# Shaping a minibinder to the strand edge of a chemotaxis methyltransferase

An exposed beta strand presents a binder with a mixed chemical problem. Its backbone offers hydrogen bonds that demand precise geometry, while the surface around it mingles oily side chains with charged ones that are costly to take out of water. The site considered here, on a chemotaxis protein methyltransferase from Pseudomonadota, is of this kind, with short strands, a polar loop and flanking helices.

Target sequence: MTDLSLSNREFQQFRGMIHEIAGIAMSEAKRQLIAGRLNKRLRHFGLGSYGDYYQLLMKDKEELQIAVDLLTTNETYFFREPKHFEFLREKLGTELRSGSGPLRIWSAACSSGEEPYTLALLLADAVASRPWEILASDISTRILDKARAGLYPLEDAEGIPGNLRQRFCLRGTGSNEGLFTLDPALKRRVQFRQINLNNTLPDVGVFDVIFLRNVMIYFDADTKRQVVQRLCARLRPGGYFLVSHSESLNGISEELQSVRPSIYRRPHA

Starting binder sequence: MSDDPTIDFDFLERILTATPEELEELKKEFERRLERYKKYGPDEKYPEENSSESMAGFEAMKKYLEKRLEELEKQ

Here is the predicted structure of the unmutated complex.
């Protein structure tokens, strides 16, 4: 196999493409990452250059989605940034305990599903009688397939509190040795949809809580403002908007008000 | 993790997608398999039965089978 290099022109083509589609601002530092992630696709088609692959993507919508999936995938884990779930548990016992209609939560960049399943675990444990719904979305169709399957290496269960594992998780046997999944009834409580946050959002209704964690670091400031504005429009007055601990809405949103670091609230009407 | 519930994921999928008639056959299949295991121990046809957690696996399969039967009775 030839070692192909990604030229400056080719890099700018992929950079422009992913920015237009997903709003992701690729830095020059990511040139080798992009080349590495796409190399297997070049080999698959027997292509002589990344430029030839780019031209293929302009004609093939299915392959374009595969390229987007490869360029947008990032790892996560159960109970990532656990203080957010401690905060939510407190609110589930107070302000969110009751209300008109179901409690609705949106995991807006759900990746392989650990975040929405963490939310499902928390809600199943903490919510006595109020109905609840979880929407989980991502731009990557391949990562959503993994999230729907909900199969994880057994060592990843270490992040889940033992009482929740005992109640809601299942270890595999035989050909599934070394894997775990969640109780099927719990998995069914999460609705997975492909949603590109860089586009006009589909009609998903209104939410009490929105999680947009560990994704804003990939957006430039204009994209951050547009994405947060679109999501905030789907957040109930008084609802909560959570970003990762390392992220901030300073200079991004004037409407959302800080409650704690990384946790914001839409004002009451 | 030694006390965490275990299950055959393929059997679980069959339970969740079964028609009422298929579920009755799964119940019979489960009962035959459990009775054989109790009498003769692990069967090479079912490699997962060679786990120290094998009875926990049967108990989990029974639990989900019973849950599914109850769901169908409510319909």
């Amino acid at each position: 196999m030839t070692d192909l290099s990604l030229s400056n022109r080719e890099f700018q083509q992929f950079r422009g493409m992913i920015h237009e589609i997903a709003g992701i601002a690729m830095s020059e530092a990511k040139r080798q990452l992009i080349a590495g992630r796409l190399n297997k696709r070049l080999r698959h088609f027997g292509l002589g250059s990344y430029g030839d692959y780019y031209q293929l993507l302009m004609k093939d919508k299915e392959e374009l989605q595969i390229a987007v999936d490869l360029l947008t995938t990032n790892e996560t884990y159960f109970f990532r940034e656990p203080k957010h779930f401690e905060f939510l548990r407190e609110k589930l016992g107070t302000e969110l305990r009751s209300g008109s209609g179901p409690l609705r939560i949106w995991s807006a960049a759900c990746s392989s599903g650990e975040e929405p399943y963490t939310l499902a675990l928390l809600l199943a444990d903490a919510v006595a009688s109020r109905p609840w719904e979880i929407l989980a979305s991502d731009i990557s169709t391949r990562i959503l397939d993994k999230a729907r399957a909900g199969l994880y290496p057994l060592e990843d269960a270490e992040g889940i509190p033992g009482n929740l594992r005992q109640r809601f998780c299942l270890r595999g046997t035989g050909s599934n040795e070394g894997l775990f999944t969640l109780d099927p009834a719990l998995k069914r409580r999460v609705q997975f949809r492909q949603i590109n946050l860089n586009n006009t959002l589909p009609d998903v209704g209104v939410f009490d809580v929105i999680f947009l964690r560990n994704v804003m670091i990939y957006f430039d400031a204009d994209t951050k403002r547009q994405v947060v504005q679109r999501l905030c429009a789907r957040l109930r007055p008084g609802g909560y908007f959570l970003v990762s601990h390392s992220e901030s809405l300073n200079g991004i949103s004037e409407e959302l008000q800080s409650v704690r670091p990384s946790i914001y609230r839409r004002p009451h009407a | 993790m030694s006390d965490d519930p275990t299950i055959d994921f393929d059997f679980l999928e069959r339970i969740l997608t079964a028609t009422p008639e298929e579920l009755e056959e799964l119940k019979k299949e489960f009962e035959r398999r459990l009775e054989r295991y109790k009498k003769y121990g692990p069967d090479e046809k079912y490699p997962e039965e060679n786990s120290s957690e094998s009875m926990a696996g049967f108990e989990a399969m029974k639990k989900y089978l019973e849950k599914r039967l109850e769901e169908l009775e409510k319909q």

No experiment stands behind what follows: the structures and binding outcomes are all predictions.

The binder has 75 residues, so every residue numbered above that belongs to the target. In the starting model, the binder's N-terminal loop runs along the target, pairing the backbones of P5 and I7 with target R171, and that of I7 with T173 as well. Binder F9, on helix 1, rests against the strands. Binder L12, L16 and Y64 gather around target P184. Each trial mutates the current lead, which at first is this starting design.

## The N-terminal loop and its neighbours

Trial 1 makes D3->S + D8->T + E53->A. The binder with these mutations is predicted to underperform the current lead. The three acidic loop residues only graze target Q166, T173 and R171, respectively, yet without them the binder has no reliable placement. Removing negative charge near an arginine-bearing surface may matter, but such light contacts do not explain the result.

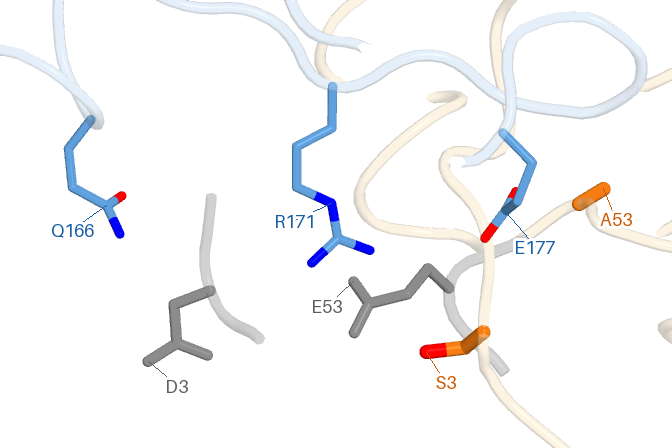
D3->S and E53->A, overlaid on the earlier design's pose near target Q166, R171 and E177, with old side chains in gray, new ones in orange and target residues in blue. Throughout, dashed lines are the polar contacts of just the one model drawn; the text counts only contacts that most of the models share.

In trial 2, I7->K is a predicted loss for binding. Binder I7 leans on target L170 while its backbone bonds to R171 and T173. The lysine variant cannot be placed with confidence. A flexible, charged side chain is probably a poor substitute for a beta-branched one, which both favors an extended backbone and covers the leucine.

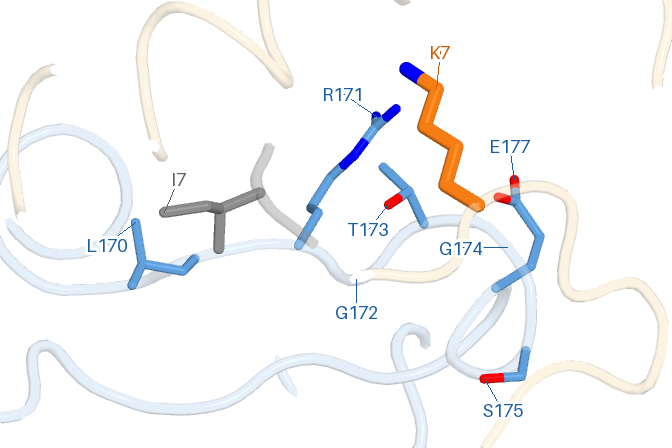
I7->K, overlaid on the earlier design's pose beside target L170, R171, G172 and T173.

In trial 3, F9->H may render the binder less potent at binding the target, according to the prediction. The phenylalanine touches target L151, L170, R171, G172, N176, F180 and T181, whereas the histidine variant finds no dependable binding position. Histidine keeps a flat ring but adds polar nitrogens, which are presumably harder to bury here. The starting design remains the lead.

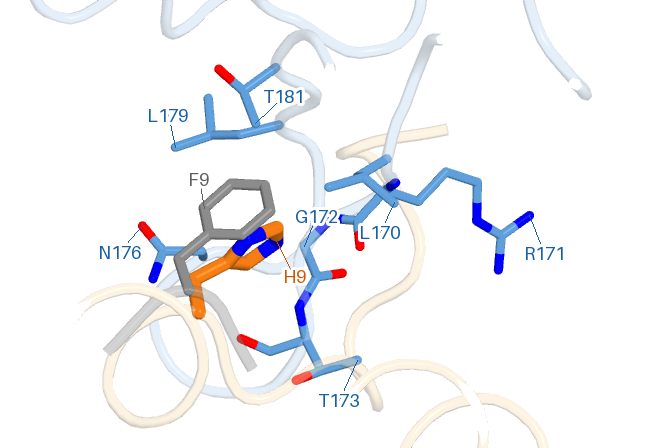
F9->H, overlaid on the earlier design's pose among target L170, G172, N176 and T181.

Trial 4, D4->W + A60->R, seems to enhance predicted affinity greatly. Binder D4 forms a salt bridge with target R165 and touches R171. Tryptophan gives up that bridge and spreads across L154, A157, R165, C169, R171 and F180. On helix 3, R60 just reaches target L170, where alanine has no lasting contact. Binder D10 gains a hydrogen bond to N176, while M1 loses its bond to R171 and Y64 leaves L170.

Covering the largely nonpolar patch beside position 4 is a plausible source of the gain, although the two mutations are not tested separately. Both are carried forward.

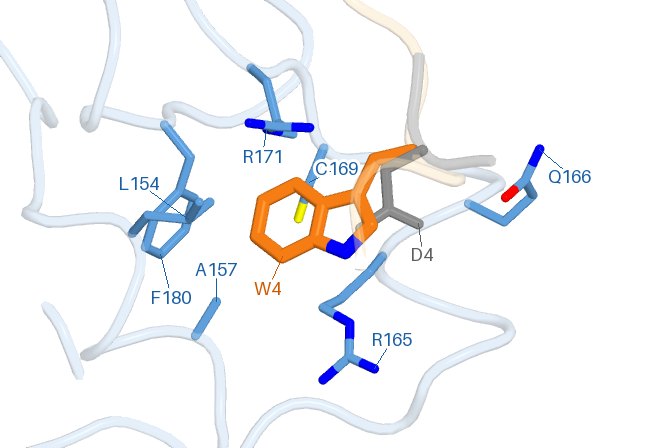
D4->W with target L154, A157, R165, C169, R171 and F180.

For trial 5, the modeled complex suggests that I7->V tightens binding relative to the current lead. Valine is one carbon shorter but still beta-branched, and it preserves the contact with target L170 and the backbone bonds to R171 and T173. The differences lie elsewhere: binder R60 settles against L170 and bonds to the backbone of R167, while D10 loses N176 and F9 loses L179. The benefit may therefore be indirect. V7 joins the lead.

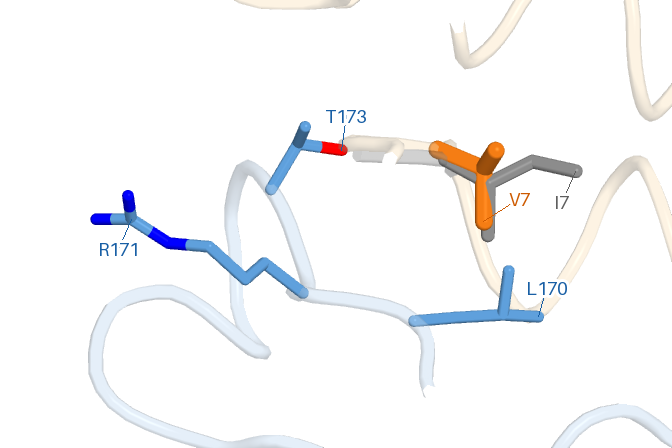
I7->V beside target L170, R171 and T173.

In trial 6, the W4->M variant is predicted to bind the target better. Methionine retains target R165, C169, R171 and F180 but releases L154 and A157. Binder M1 picks up A157 and E158, and D3 moves against R165, although V7 slips off L170. A slimmer, flexible hydrophobe may cover the core of the patch while leaving its neighbours room to settle. M4 is kept.

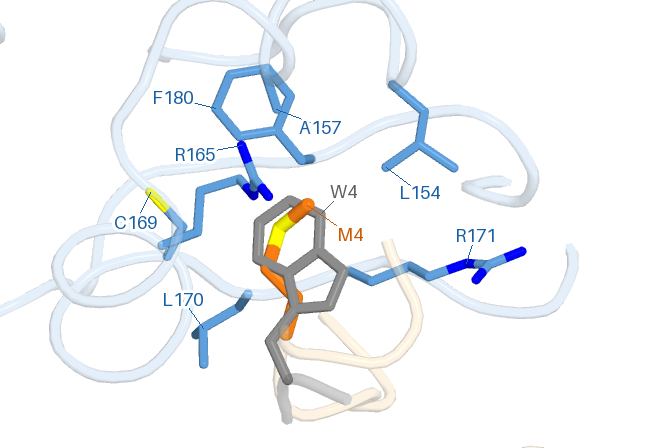
W4->M with target L154, A157, R165, C169, R171 and F180.

Trial 7 makes V7->I + S52->G + A56->E, and this binder is expected to outbind the current lead. In that lead, V7 holds only its backbone pairing with target R171. Isoleucine recovers both L170 and the bonds to T173. G52 touches T173 more lightly than serine does, and position 56 makes no sustained contact as either residue. Binder Y64 returns to L170 as P5 and R60 leave it, and loses a hydrogen bond to the backbone of A185.

All three mutations are carried forward, with the credit unassigned. Set beside trial 5, the result suggests that either isoleucine or valine can serve at position 7, depending on the surroundings.

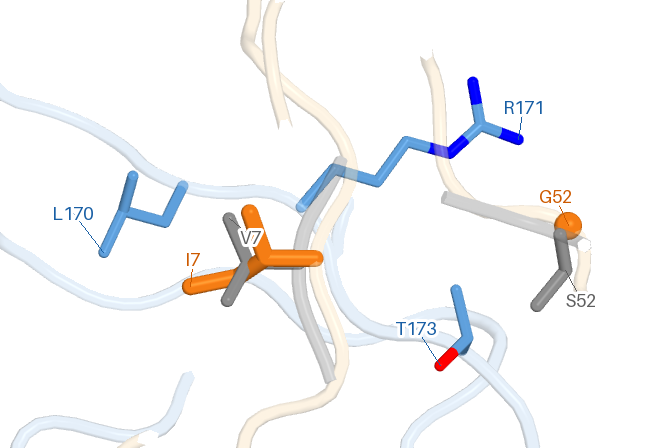
V7->I and S52->G with target L170, R171 and T173.

## The helices facing target L170 and P184

In trial 8, L12->M is computed to be binding-neutral. Leucine touches target P184, and the longer methionine reaches L170 too. Binder R60 also gains L170, but M1 loses A157 and R165, so the changes may offset each other. The lead keeps L12.

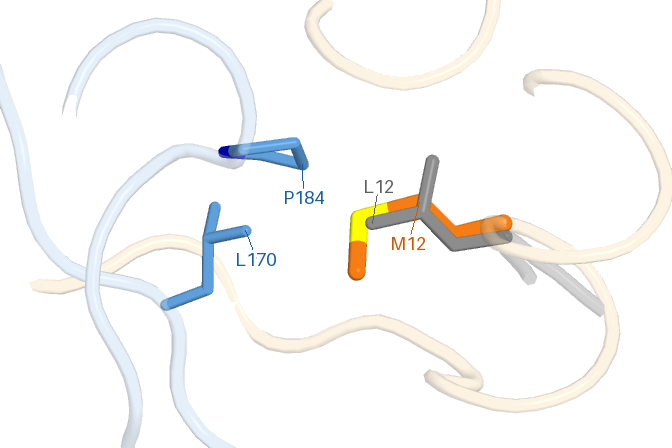
L12->M beside target L170 and P184.

In trial 9, Y64->I may leave the binder about as potent as the current lead in predicted binding. Tyrosine lies against target L170, D183 and P184 and hydrogen bonds to D183, while isoleucine retains only P184. Elsewhere, binder F9 gains L179, R60 gains L170, and K67 approaches the similarly charged R188. The tyrosine's bond appears dispensable, perhaps because water can satisfy the aspartate nearly as well. With no advantage to the change, Y64 stays.

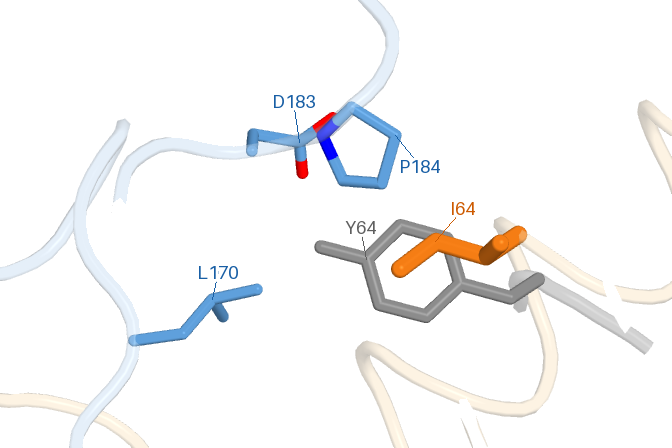
Y64->I beside target L170, D183 and P184.

Trial 10, F9->L + E53->R + R60->K, seems to diminish modeled affinity. Leucine keeps target L170, G172, N176 and T181 but loses L151, R171 and F180. Position 53 reverses its charge and still only brushes T173. Binder R60 hydrogen bonds to the backbone of target Q166 and R167, and lysine trades those bonds for contact with L170 and a salt bridge to D183. Any of the three mutations could contribute, and the new salt bridge evidently does not rescue the combination. None is kept.

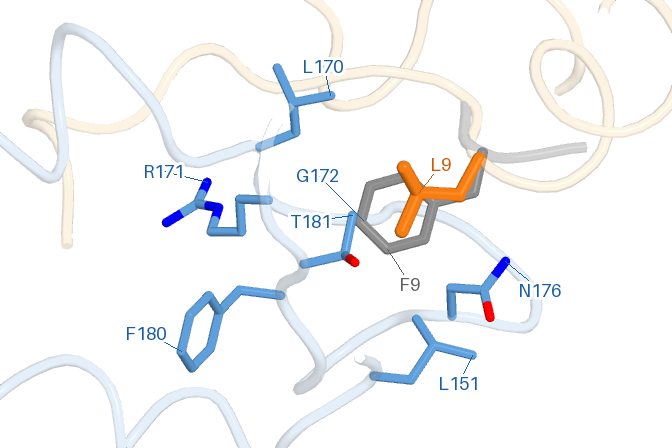
F9->L among target L151, L170, R171, G172, N176, F180 and T181.

For trial 11, the modeled complex suggests that L16->F + S51->K + G52->K loosens binding sharply. Phenylalanine maintains the contact with target P184 and adds R188, while both lysines lose the faint contact their predecessors make with T173. Binder M4 and T6 gain contacts, but R60 loses its bonds to the Q166 and R167 backbone. That loss, the added positive charge or the bulkier ring could be responsible. The lead is unchanged.

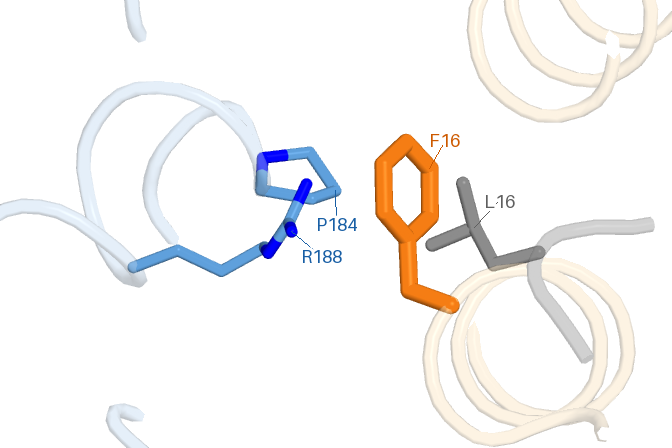
L16->F beside target P184 and R188.

## The rim around target T173

In trial 12, the G52->I variant is predicted to bind the target worse and is set aside. Both residues merely skim target T173, and binder R60 gains contact with L170, so the contacts offer no clear explanation. The binder's loop may need a backbone shape that a bulky, beta-branched residue adopts poorly.

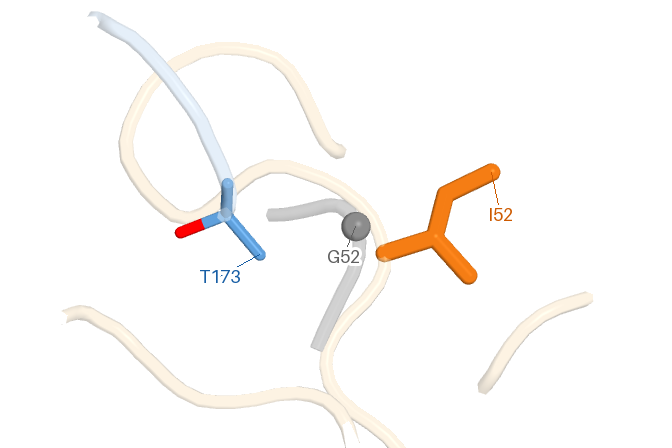
G52->I near target T173.

Trial 13 makes D8->L + E53->L, and this binder is predicted to underperform the current lead by a wide margin. The leucines, like the acids they replace, scarcely reach target T173. Binder T6 gains contact with T173, S51 gains a backbone hydrogen bond to it, and F9 gains L179, none of which explains a loss. Possibly the variant sacrifices useful negative charge for hydrophobes with nothing to bury against. D8 and E53 remain.

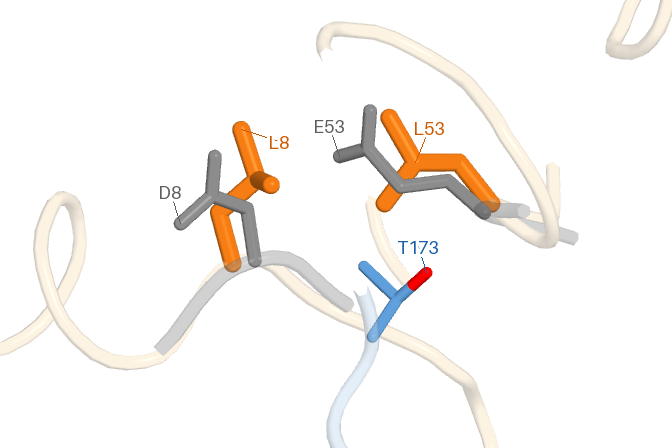
D8->L and E53->L near target T173.

## The flanking target helices and the periphery

In trial 14, D3->N + R60->D is a large predicted loss for binding. Binder D3 lies against target R165 in a salt bridge, whereas asparagine only grazes Q166. D60 has no stable contact, and its carboxylate cannot donate the hydrogen bonds that arginine makes to the Q166 and R167 backbone. Binder T6 also loses R171 and Y64 loses L170, though M4 gains L154. Each mutation removes a polar link, so this trial alone cannot apportion the damage. Neither is retained.

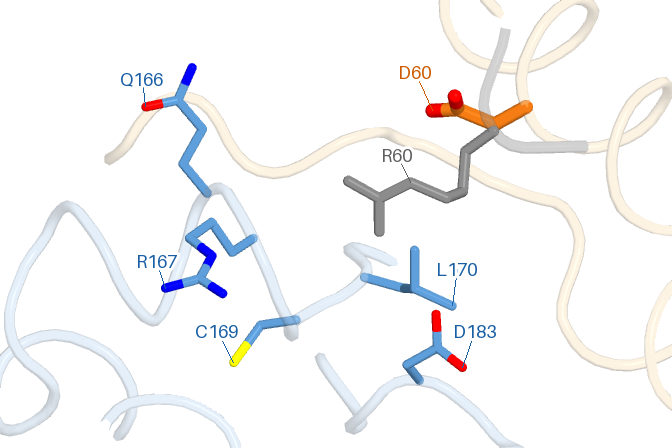
R60->D with target Q166, R167, C169, L170 and D183.

In trial 15, M1->Q + D3->E + F9->L may render the binder about equally potent in computed binding. Methionine lies across target L154, A157, E158 and R165, an area that glutamine only skims. E3 loses the R165 salt bridge, and L9 makes the same reduced contacts as in trial 10. Binder M4 gains R171, P5 gains L170 and D10 bonds to S175, while R60 loses its R167 bond and Y64 leaves L170. The lead stays as it is.

Because this variant tolerates both L9 and the loss of the D3 bridge, suspicion in trials 10 and 14 shifts toward the replacement of R60. That remains an inference, since compensation is possible here and trial 10 also changes E53.

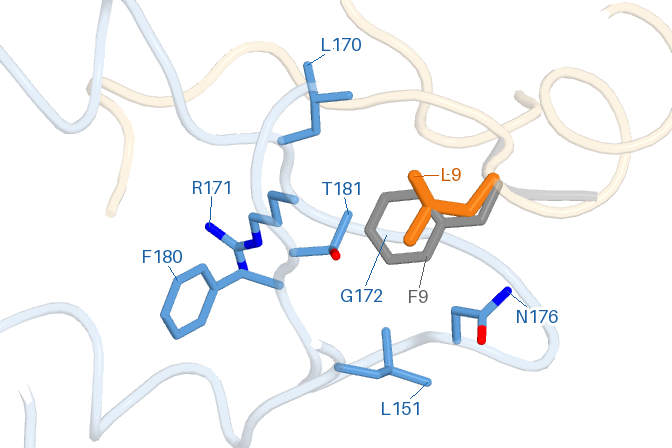
F9->L with target L151, L170, R171, G172, N176, F180 and T181.

Trial 16, S54->D, seems to leave predicted affinity intact. Neither residue at this loop position makes lasting contact with the target, and the one change elsewhere brings binder K67 near target R188. Extra negative charge offers no evident benefit here, and the lead keeps S54.

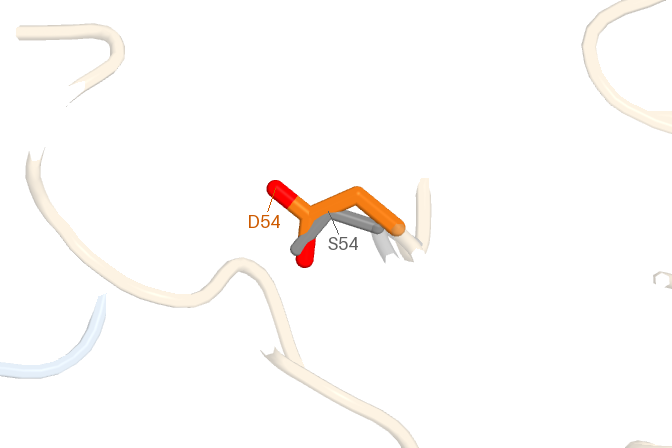
S54->D, with no target residue close enough to be drawn.

## The interface as a whole

The best design is the lead from trial 7, which differs from the start by D4->M + S52->G + A56->E + A60->R. It is predicted to bind far better than the starting design, and its interface is modeled with confidence.

Final binder sequence: MSDMPTIDFDFLERILTATPEELEELKKEFERRLERYKKYGPDEKYPEENSGESMEGFERMKKYLEKRLEELEKQ

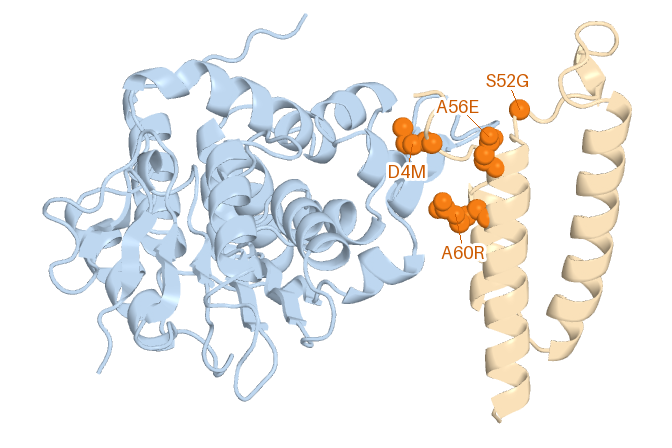
The whole final complex, with the target in pale blue, the binder in pale orange and the side chains that differ from the start as orange spheres.

The predictions favor a binder that pairs the backbone of positions 5 and 7 with target R171 and T173 and surrounds those bonds with nonpolar side chains. Position 7 suits isoleucine or valine beside target L170. Position 4 suits a hydrophobe against target R165, C169 and F180, with methionine preferred to tryptophan. Phenylalanine at position 9 covers the strands broadly, although leucine is tolerated in one combination. Arginine at position 60 appears valuable for reaching the backbone of target Q166 and R167, though it is never changed alone. Around target P184 there is more latitude, with methionine accepted at binder position 12 and isoleucine at 64.

The predictions disfavor lysine at binder position 7, histidine at 9 and isoleucine at 52. They also disfavor combinations that replace R60, strip the acids from positions 8 and 53, or join lysines at 51 and 52 with phenylalanine at 16. Several of these variants add contacts and still fare worse, so a new contact on this target should be weighed against the charge, backbone shape and hydrogen bonds given up to make it.